The target was a CAP domain-containing protein from Nostoc: MIKRTIYGVALGTIVLSSGAIATPVTNSTFTPVSSSISSDAFKIAASSINTTALEQSVFNQINSYRTSQRLPALTRNSAIDNQARIHSQNMASGKVPFGHTGFSQRIQAIGISYTSAGENVAYNQGSTDPATTAVQGWLKSPGHLANIRGNFNKTGIGVASNSAGKVYFTQIFLR

The starting binder was a nanobody, numbered sequentially along its chain: EVQLVESGGGLVQAGGSLRLSCVASGITIRNRYMAWYRQPPGNERDWVATINGDFTVYADSVKGRFTVSRDNAKNTLYLQMNSLEPEDTATYYCWDLFEDIWGQGTLVTVSS

This is the structural model for those sequences.
Amino acid sequence: MIKRTIYGVALGTIVLSSGAIATPVTNSTFTPVSSSISSDAFKIAASSINTTALEQSVFNQINSYRTSQRLPALTRNSAIDNQARIHSQNMASGKVPFGHTGFSQRIQAIGISYTSAGENVAYNQGSTDPATTAVQGWLKSPGHLANIRGNFNKTGIGVASNSAGKVYFTQIFLR
Amino acid sequence: EVQLVESGGGLVQAGGSLRLSCVASGITIRNRYMAWYRQPPGNERDWVATINGDFTVYADSVKGRFTVSRDNAKNTLYLQMNSLEPEDTATYYCWDLFEDIWGQGTLVTVSS
Repeated sequence: MIKRTIYGVALGTIVLSSGAIATPVTNSTFTPVSSSISSDAFKIAASSINTTALEQSVFNQINSYRTSQRLPALTRNSAIDNQARIHSQNMASGKVPFGHTGFSQRIQAIGISYTSAGENVAYNQGSTDPATTAVQGWLKSPGHLANIRGNFNKTGIGVASNSAGKVYFTQIFLR
Repeated sequence: EVQLVESGGGLVQAGGSLRLSCVASGITIRNRYMAWYRQPPGNERDWVATINGDFTVYADSVKGRFTVSRDNAKNTLYLQMNSLEPEDTATYYCWDLFEDIWGQGTLVTVSS
């Protein structure tokens, strides 16, 4: 019956899922009135998705996990962030499918010498904490966990959302 | 053109062994991020094992029984499968992250 055991994570297998909606916390933010919803109420709701804060949250949670496992912390790199954001934007807009298409082009565009590279992607919708939902999905997936535990030293994170409220995450790892 | 071609599947009795091969062309597999997946009949594709540089990692269901390796001179990825169980029956695929490309698969049938 429930086919989505892994929320919005993919490592060579396309598993599409929504984020878990534990509580209607967004319902406590405001209750829109259908015929009288002002443009200001809509603008406030749209501005509540802070992709920069979500990127920082993913980075902090991944390094917290690595430190708890006695693994070296990853260094965040802005060139990697940029390519991760572009990929998340392309998935969110539907320009590319959810997954890893174009990974070699992303790595080439980053322009950093490397000996190994990896990528985790996720999306969710309707989550009160989209970054934690994505990270927990990756941590419960052995293939994605292997990237998080991997022998990398640099990372970047990109987050994008679309008008349907889907939030897409890309994390790229380099050594 | 980049291609991955799996081979080595077949019918084997429970407890037996098989070695699958994935021959790559159009890319050099040295140090690449590659994986094995399997799709049981009528089910979704499941992750089996990953190799990235020197690191390998396995799904819990195959740990201790399966080993992934590569031969850079032959440009070939291997999956050694020991102590096979009927639940291992599936089409096995190799996959390359960089090109996001799959092989056509090789069928493994484990009889009880």

All structures and binding effects described here were computed, and none was measured.

Predicted binding fell sharply after the swaps L97M and F98L. In the starting design, the binder's CDR3 loop had set Leu97 against target His100, Phe103 and Gly118, and Phe98 against target Phe103, Ser104, Ile107, Tyr114 and Ala117. The candidate had no reliable placement on the target, and the pair alone could not show which swap was responsible.

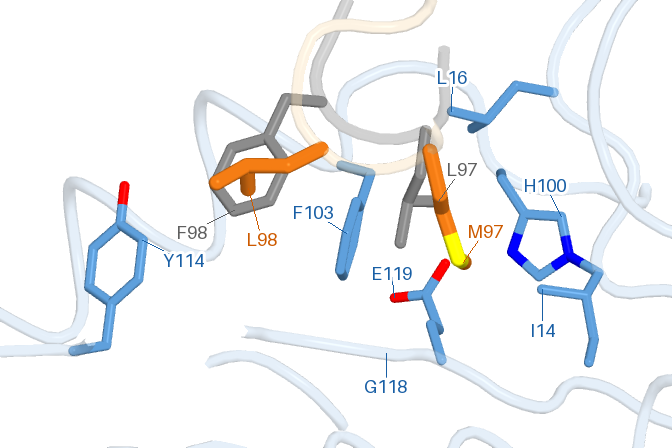
L97M and F98L are shown near target His100, Phe103 and Tyr114, with old side chains gray, new ones orange and target residues blue. Here and below, any dashes link polar atoms that lie close in one sampled model; the text follows the consensus of the predictions, so the two can differ.

F98L alone was a large predicted impairment. Binder Phe98 had occupied a mostly hydrophobic patch while its backbone hydrogen-bonded to that of target Ser104. With leucine, no dependable complex emerged, suggesting that the patch called for a broad, flat ring as well as hydrophobicity.

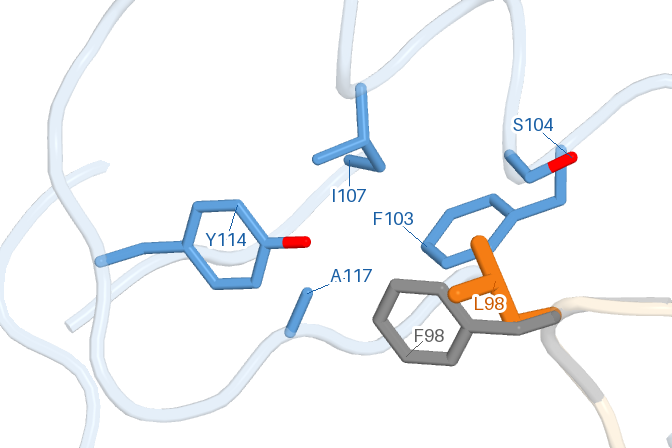
F98L is overlaid on the earlier design's pose, beside target Phe103, Ser104, Ile107 and Tyr114.

The L97Y swap severely compromised predicted affinity. Binder Leu97 had fitted against target His100, Phe103 and Gly118, whereas the tyrosine candidate could not be placed with confidence. A rigid ring with a hydroxyl may have been too bulky so close to the target strand carrying Gly118.

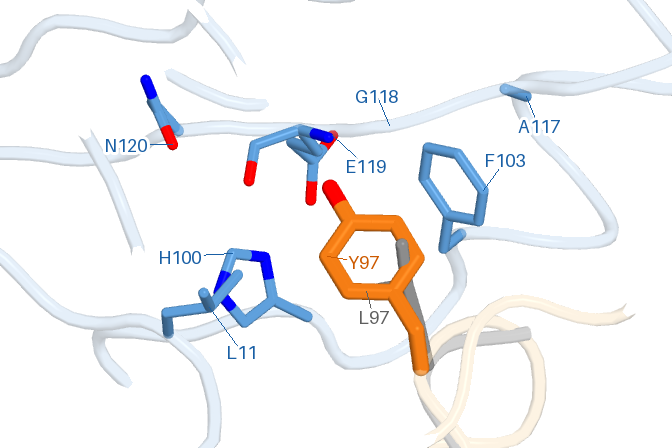
L97Y is overlaid on the earlier design's pose, near target His100, Phe103, Gly118 and Glu119.

The computed outcome of E99L with D100N was a heavy loss. Binder Glu99 had only grazed target Ser104, but binder Asp100 had touched target His100 and hydrogen-bonded to both the backbone and side chain of target Thr101. The candidate lacked two negative charges and had no clear binding mode, though neither swap could be blamed individually.

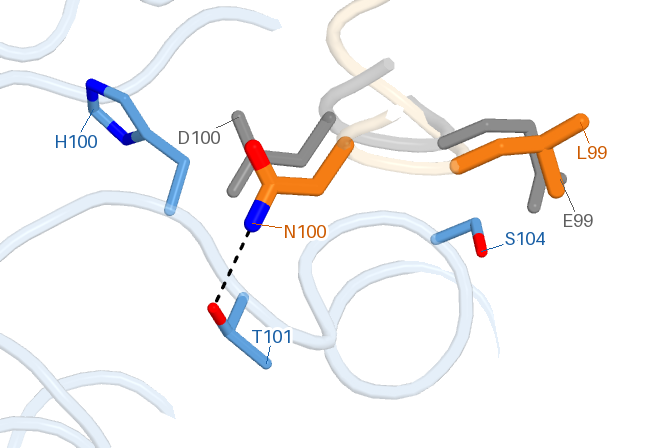
E99L and D100N are shown with target His100, Thr101 and Ser104.

Modelled binding after F98S was greatly reduced. Small, polar serine presumably could not cover target Phe103, Ile107 and Tyr114 as the binder's phenyl ring had, and the nanobody's position became uncertain.

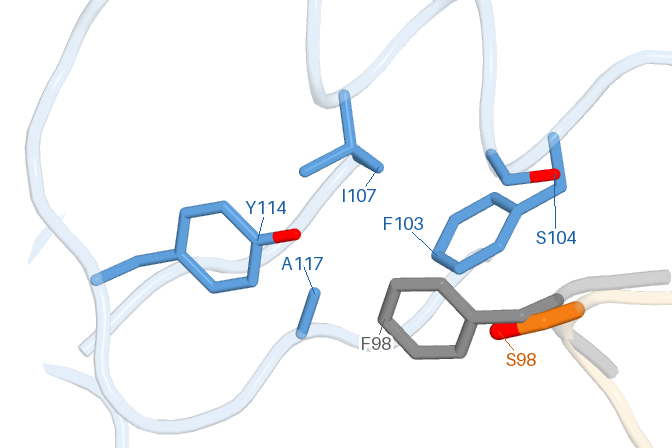
F98S is shown among target Phe103, Ser104, Ile107, Tyr114 and Ala117.

R30K with R32F was a predicted improvement, and this candidate became the incumbent. Neither CDR1 arginine had held a steady contact, nor did the new Lys30, but binder Phe32 lay against target Tyr114 and Ser116. The pose shifted: binder Tyr33 traded its hydrogen bond to target Asn147 for one to the Gly143 backbone, while target Ala146 gained a backbone hydrogen bond from binder Asn52 and lost contact with binder Val57. The new aromatic packing was a plausible cause, although the two swaps were never separated.

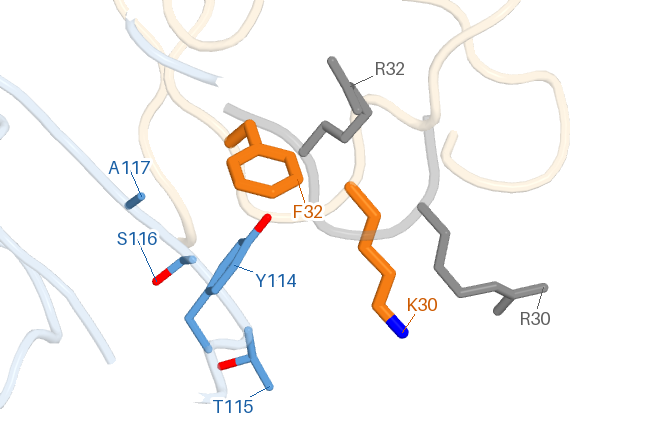
R30K and R32F are shown with target Tyr114, Thr115, Ser116 and Ala117.

The L97D and D100Q swaps together badly weakened predicted affinity, leaving no trustworthy pose. Binder Leu97 had met target His100, Phe103 and Gly118, and binder Asp100 had bonded to the target Thr101 backbone. Burying a carboxylate beside Phe103 was probably costly, but the longer, neutral glutamine could also have contributed.

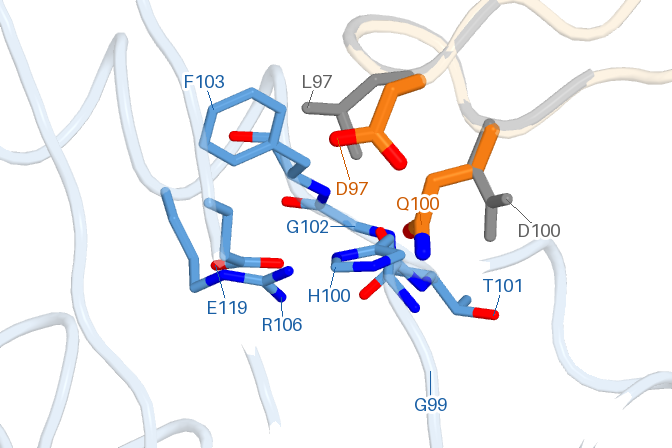
L97D and D100Q are overlaid on the earlier design's pose, near target His100, Thr101, Phe103 and Glu119.

The computed outcome of L97M alone was a gain, and the swap was carried forward. Binder Met97 kept leucine's contacts with target Phe103 and Gly118 but exchanged His100 for Glu119. As the pose adjusted, the binder's framework residues Tyr37 and Arg45 reached target Ile14, and Tyr37 recovered the starting design's hydrogen bond to the target Leu11 backbone. Methionine's flexible, unbranched chain may have let the nanobody settle more closely.

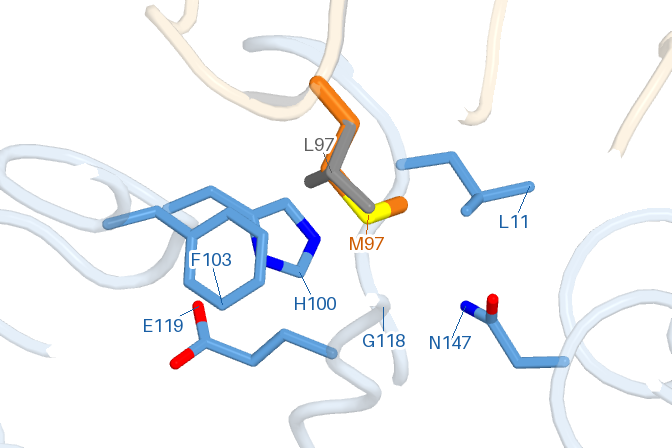
L97M is shown with target Leu11, His100, Phe103, Gly118 and Glu119.

Predicted binding after F98V dropped far below the incumbent's. Binder Val98 still touched target Phe103, Ser104 and Ile107 and kept the backbone hydrogen bond, but no longer reached Tyr114. Elsewhere, binder Tyr33 and Tyr37 lost their hold on target Leu11 and Ile14, while binder Trp95 and Met97 picked up target Gly19 and Ser18, respectively. The ring's reach again seemed important, though the contacts did not explain why valine retained a pose when leucine had not.

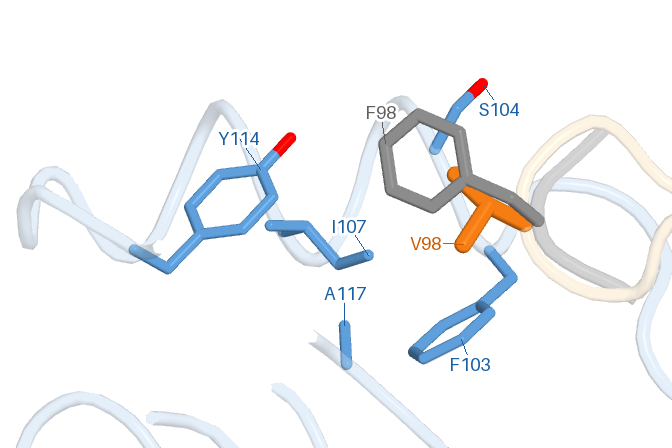
F98V is shown beside target Phe103, Ser104, Ile107, Tyr114 and Ala117.

F32N with W95Q was a major predicted impairment. Binder Phe32 had covered target Tyr114 and Ser116, and binder Trp95 had rested on target Leu11, Gly12 and His100. With smaller polar amides at both positions, no credible complex formed in the model, probably because packing was lost at one site or both.

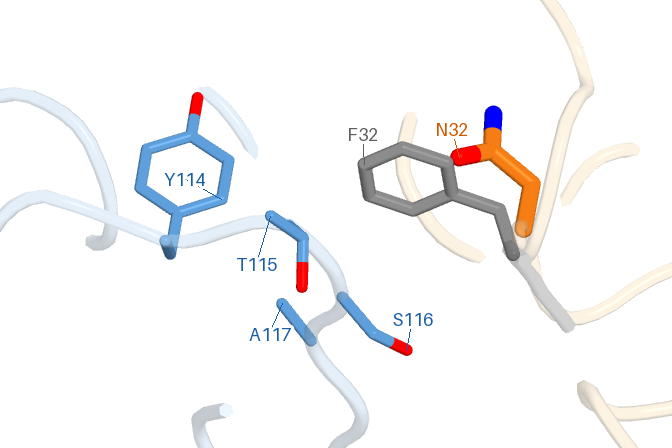
F32N is overlaid on the earlier design's pose, beside target Tyr114, Thr115, Ser116 and Ala117.

The N31D and W95N swaps cut expected affinity steeply and left the pose unresolved. Binder Asn31 had bonded to target Ser116 through its backbone, which aspartate could in principle still do. That cast more suspicion on removing the binder's Trp95 ring from target Leu11, Gly12 and His100, though the added charge could not be excluded.

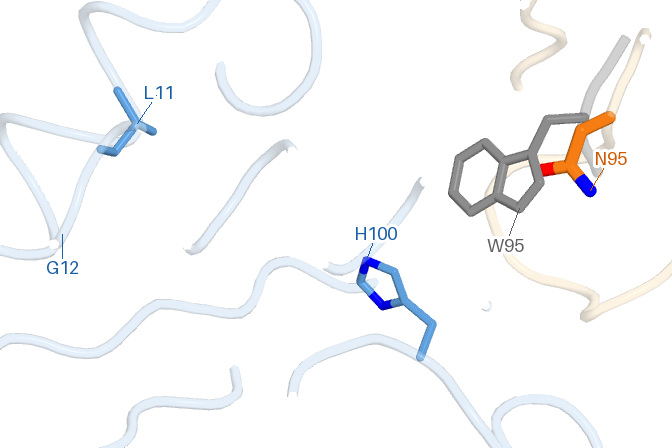
W95N is shown with target Leu11, Gly12 and His100.

The modelled outcome of F98Y with E99D was a large loss, with no reliable placement. In the incumbent, Phe98 had nestled against target Phe103, Ser104, Ile107 and Tyr114, and Glu99 had hydrogen-bonded to Ser104. The added hydroxyl may have been hard to bury, or the shorter aspartate may have fallen short of its partner.

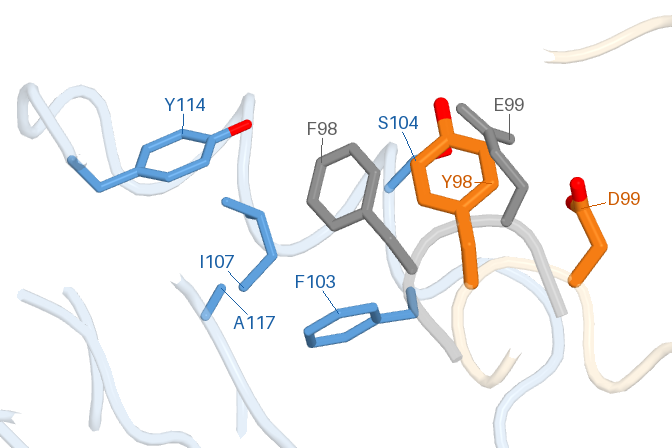
F98Y and E99D are shown near target Phe103, Ser104, Ile107 and Tyr114.

Computed binding after M97T was much weaker. Binder Met97 had spanned target Phe103, Gly118 and Glu119, whereas the threonine candidate found no convincing fit. A short, polar side chain branching near the backbone was probably a poor substitute for that nonpolar reach.

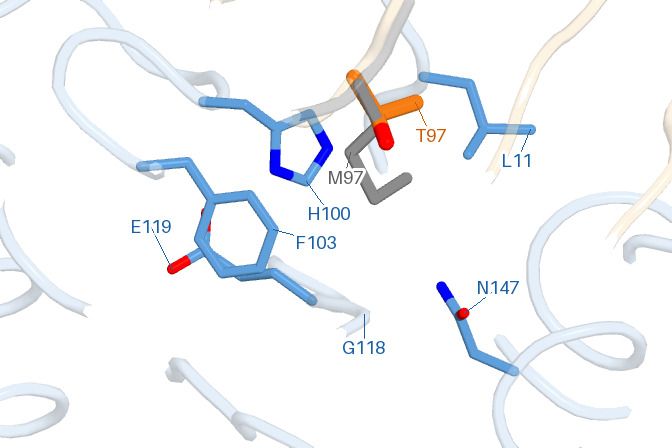
M97T is overlaid on the earlier design's pose, near target His100, Phe103, Gly118 and Glu119.

F55I was a predicted improvement and gave a new incumbent. In the binder's CDR2, Ile55 touched the same target helix residues as phenylalanine had, Ala146 and Arg149. The smaller hydrophobic side chain may have fitted more comfortably, but the unchanged contacts did not explain the gain.

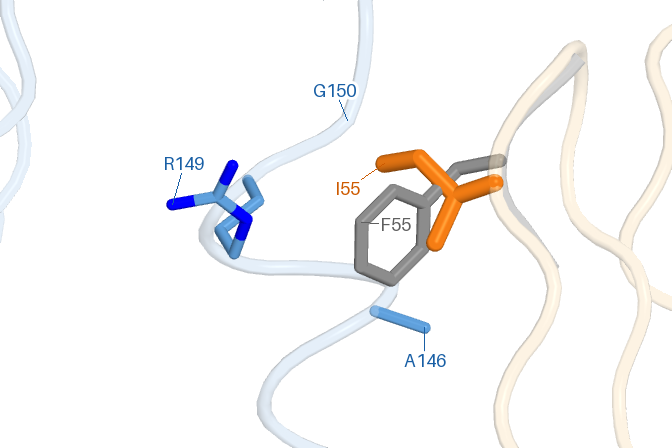
F55I is shown beside target Ala146, Arg149 and Gly150.

The M97L swap, a reversion, strongly compromised predicted affinity. Binder Leu97 returned to target His100 and gave up Glu119, and the pose moved. Binder Asp100 gained contact with target Thr101, but binder Tyr33 lost target Leu11, and binder Tyr37 lost both its Leu11 hydrogen bond and its Ile14 contact. This largely mirrored L97M, supporting the inference that methionine helped seat the framework.

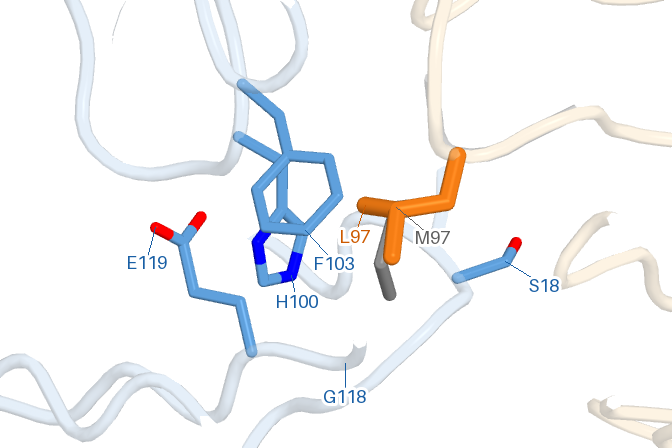
M97L is shown with the old binder overlaid on the new pose, near target His100, Phe103, Gly118 and Glu119.

The best design carried R30K, R32F, F55I and L97M, had a confidently modelled interface, and was predicted to bind far better than the start: EVQLVESGGGLVQAGGSLRLSCVASGITIKNFYMAWYRQPPGNERDWVATINGDITVYADSVKGRFTVSRDNAKNTLYLQMNSLEPEDTATYYCWDMFEDIWGQGTLVTVSS

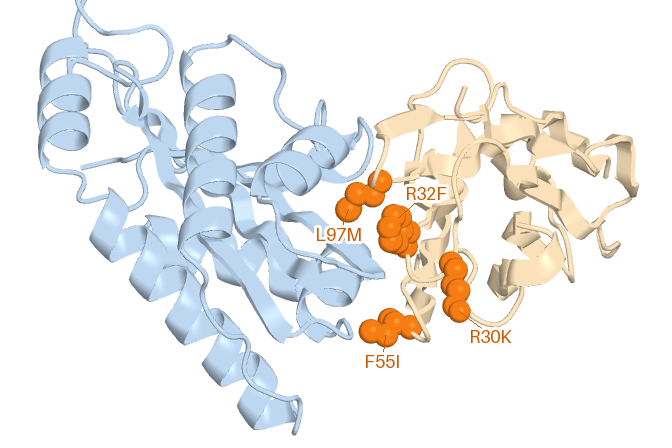
The whole final complex is shown with the target pale blue, the binder pale orange and side chains that differ from the start as orange spheres.

The predictions favored a binder anchored by a hydrophobic CDR3. They called for phenylalanine at binder position 98, covering target Phe103, Ile107 and Tyr114 with a backbone hydrogen bond to Ser104, and for flexible methionine at 97, against target Phe103, Gly118 and Glu119. Isoleucine was preferred to phenylalanine at binder position 55. The best design also had aromatic Phe32 on target Ser116, aromatic Trp95 on target Leu11, Gly12 and His100, and acidic Glu99 and Asp100 bonding to target Ser104 and Thr101, though these four positions were only changed in paired swaps. Around them, binder Tyr33, Tyr37, Arg45 and Trp102 held the target's Leu11 to Ile14 stretch, while binder Tyr33, Trp47, Asn52 and Val57 met its helical surface from Pro142 to Asn147.

The predictions disfavored smaller side chains at binder position 98, and tyrosine, threonine or a return to leucine at 97. On paired evidence only, they also argued against aspartate at 97, tyrosine at 98, polar amides at 32 or 95, and replacing the acids at 99 and 100.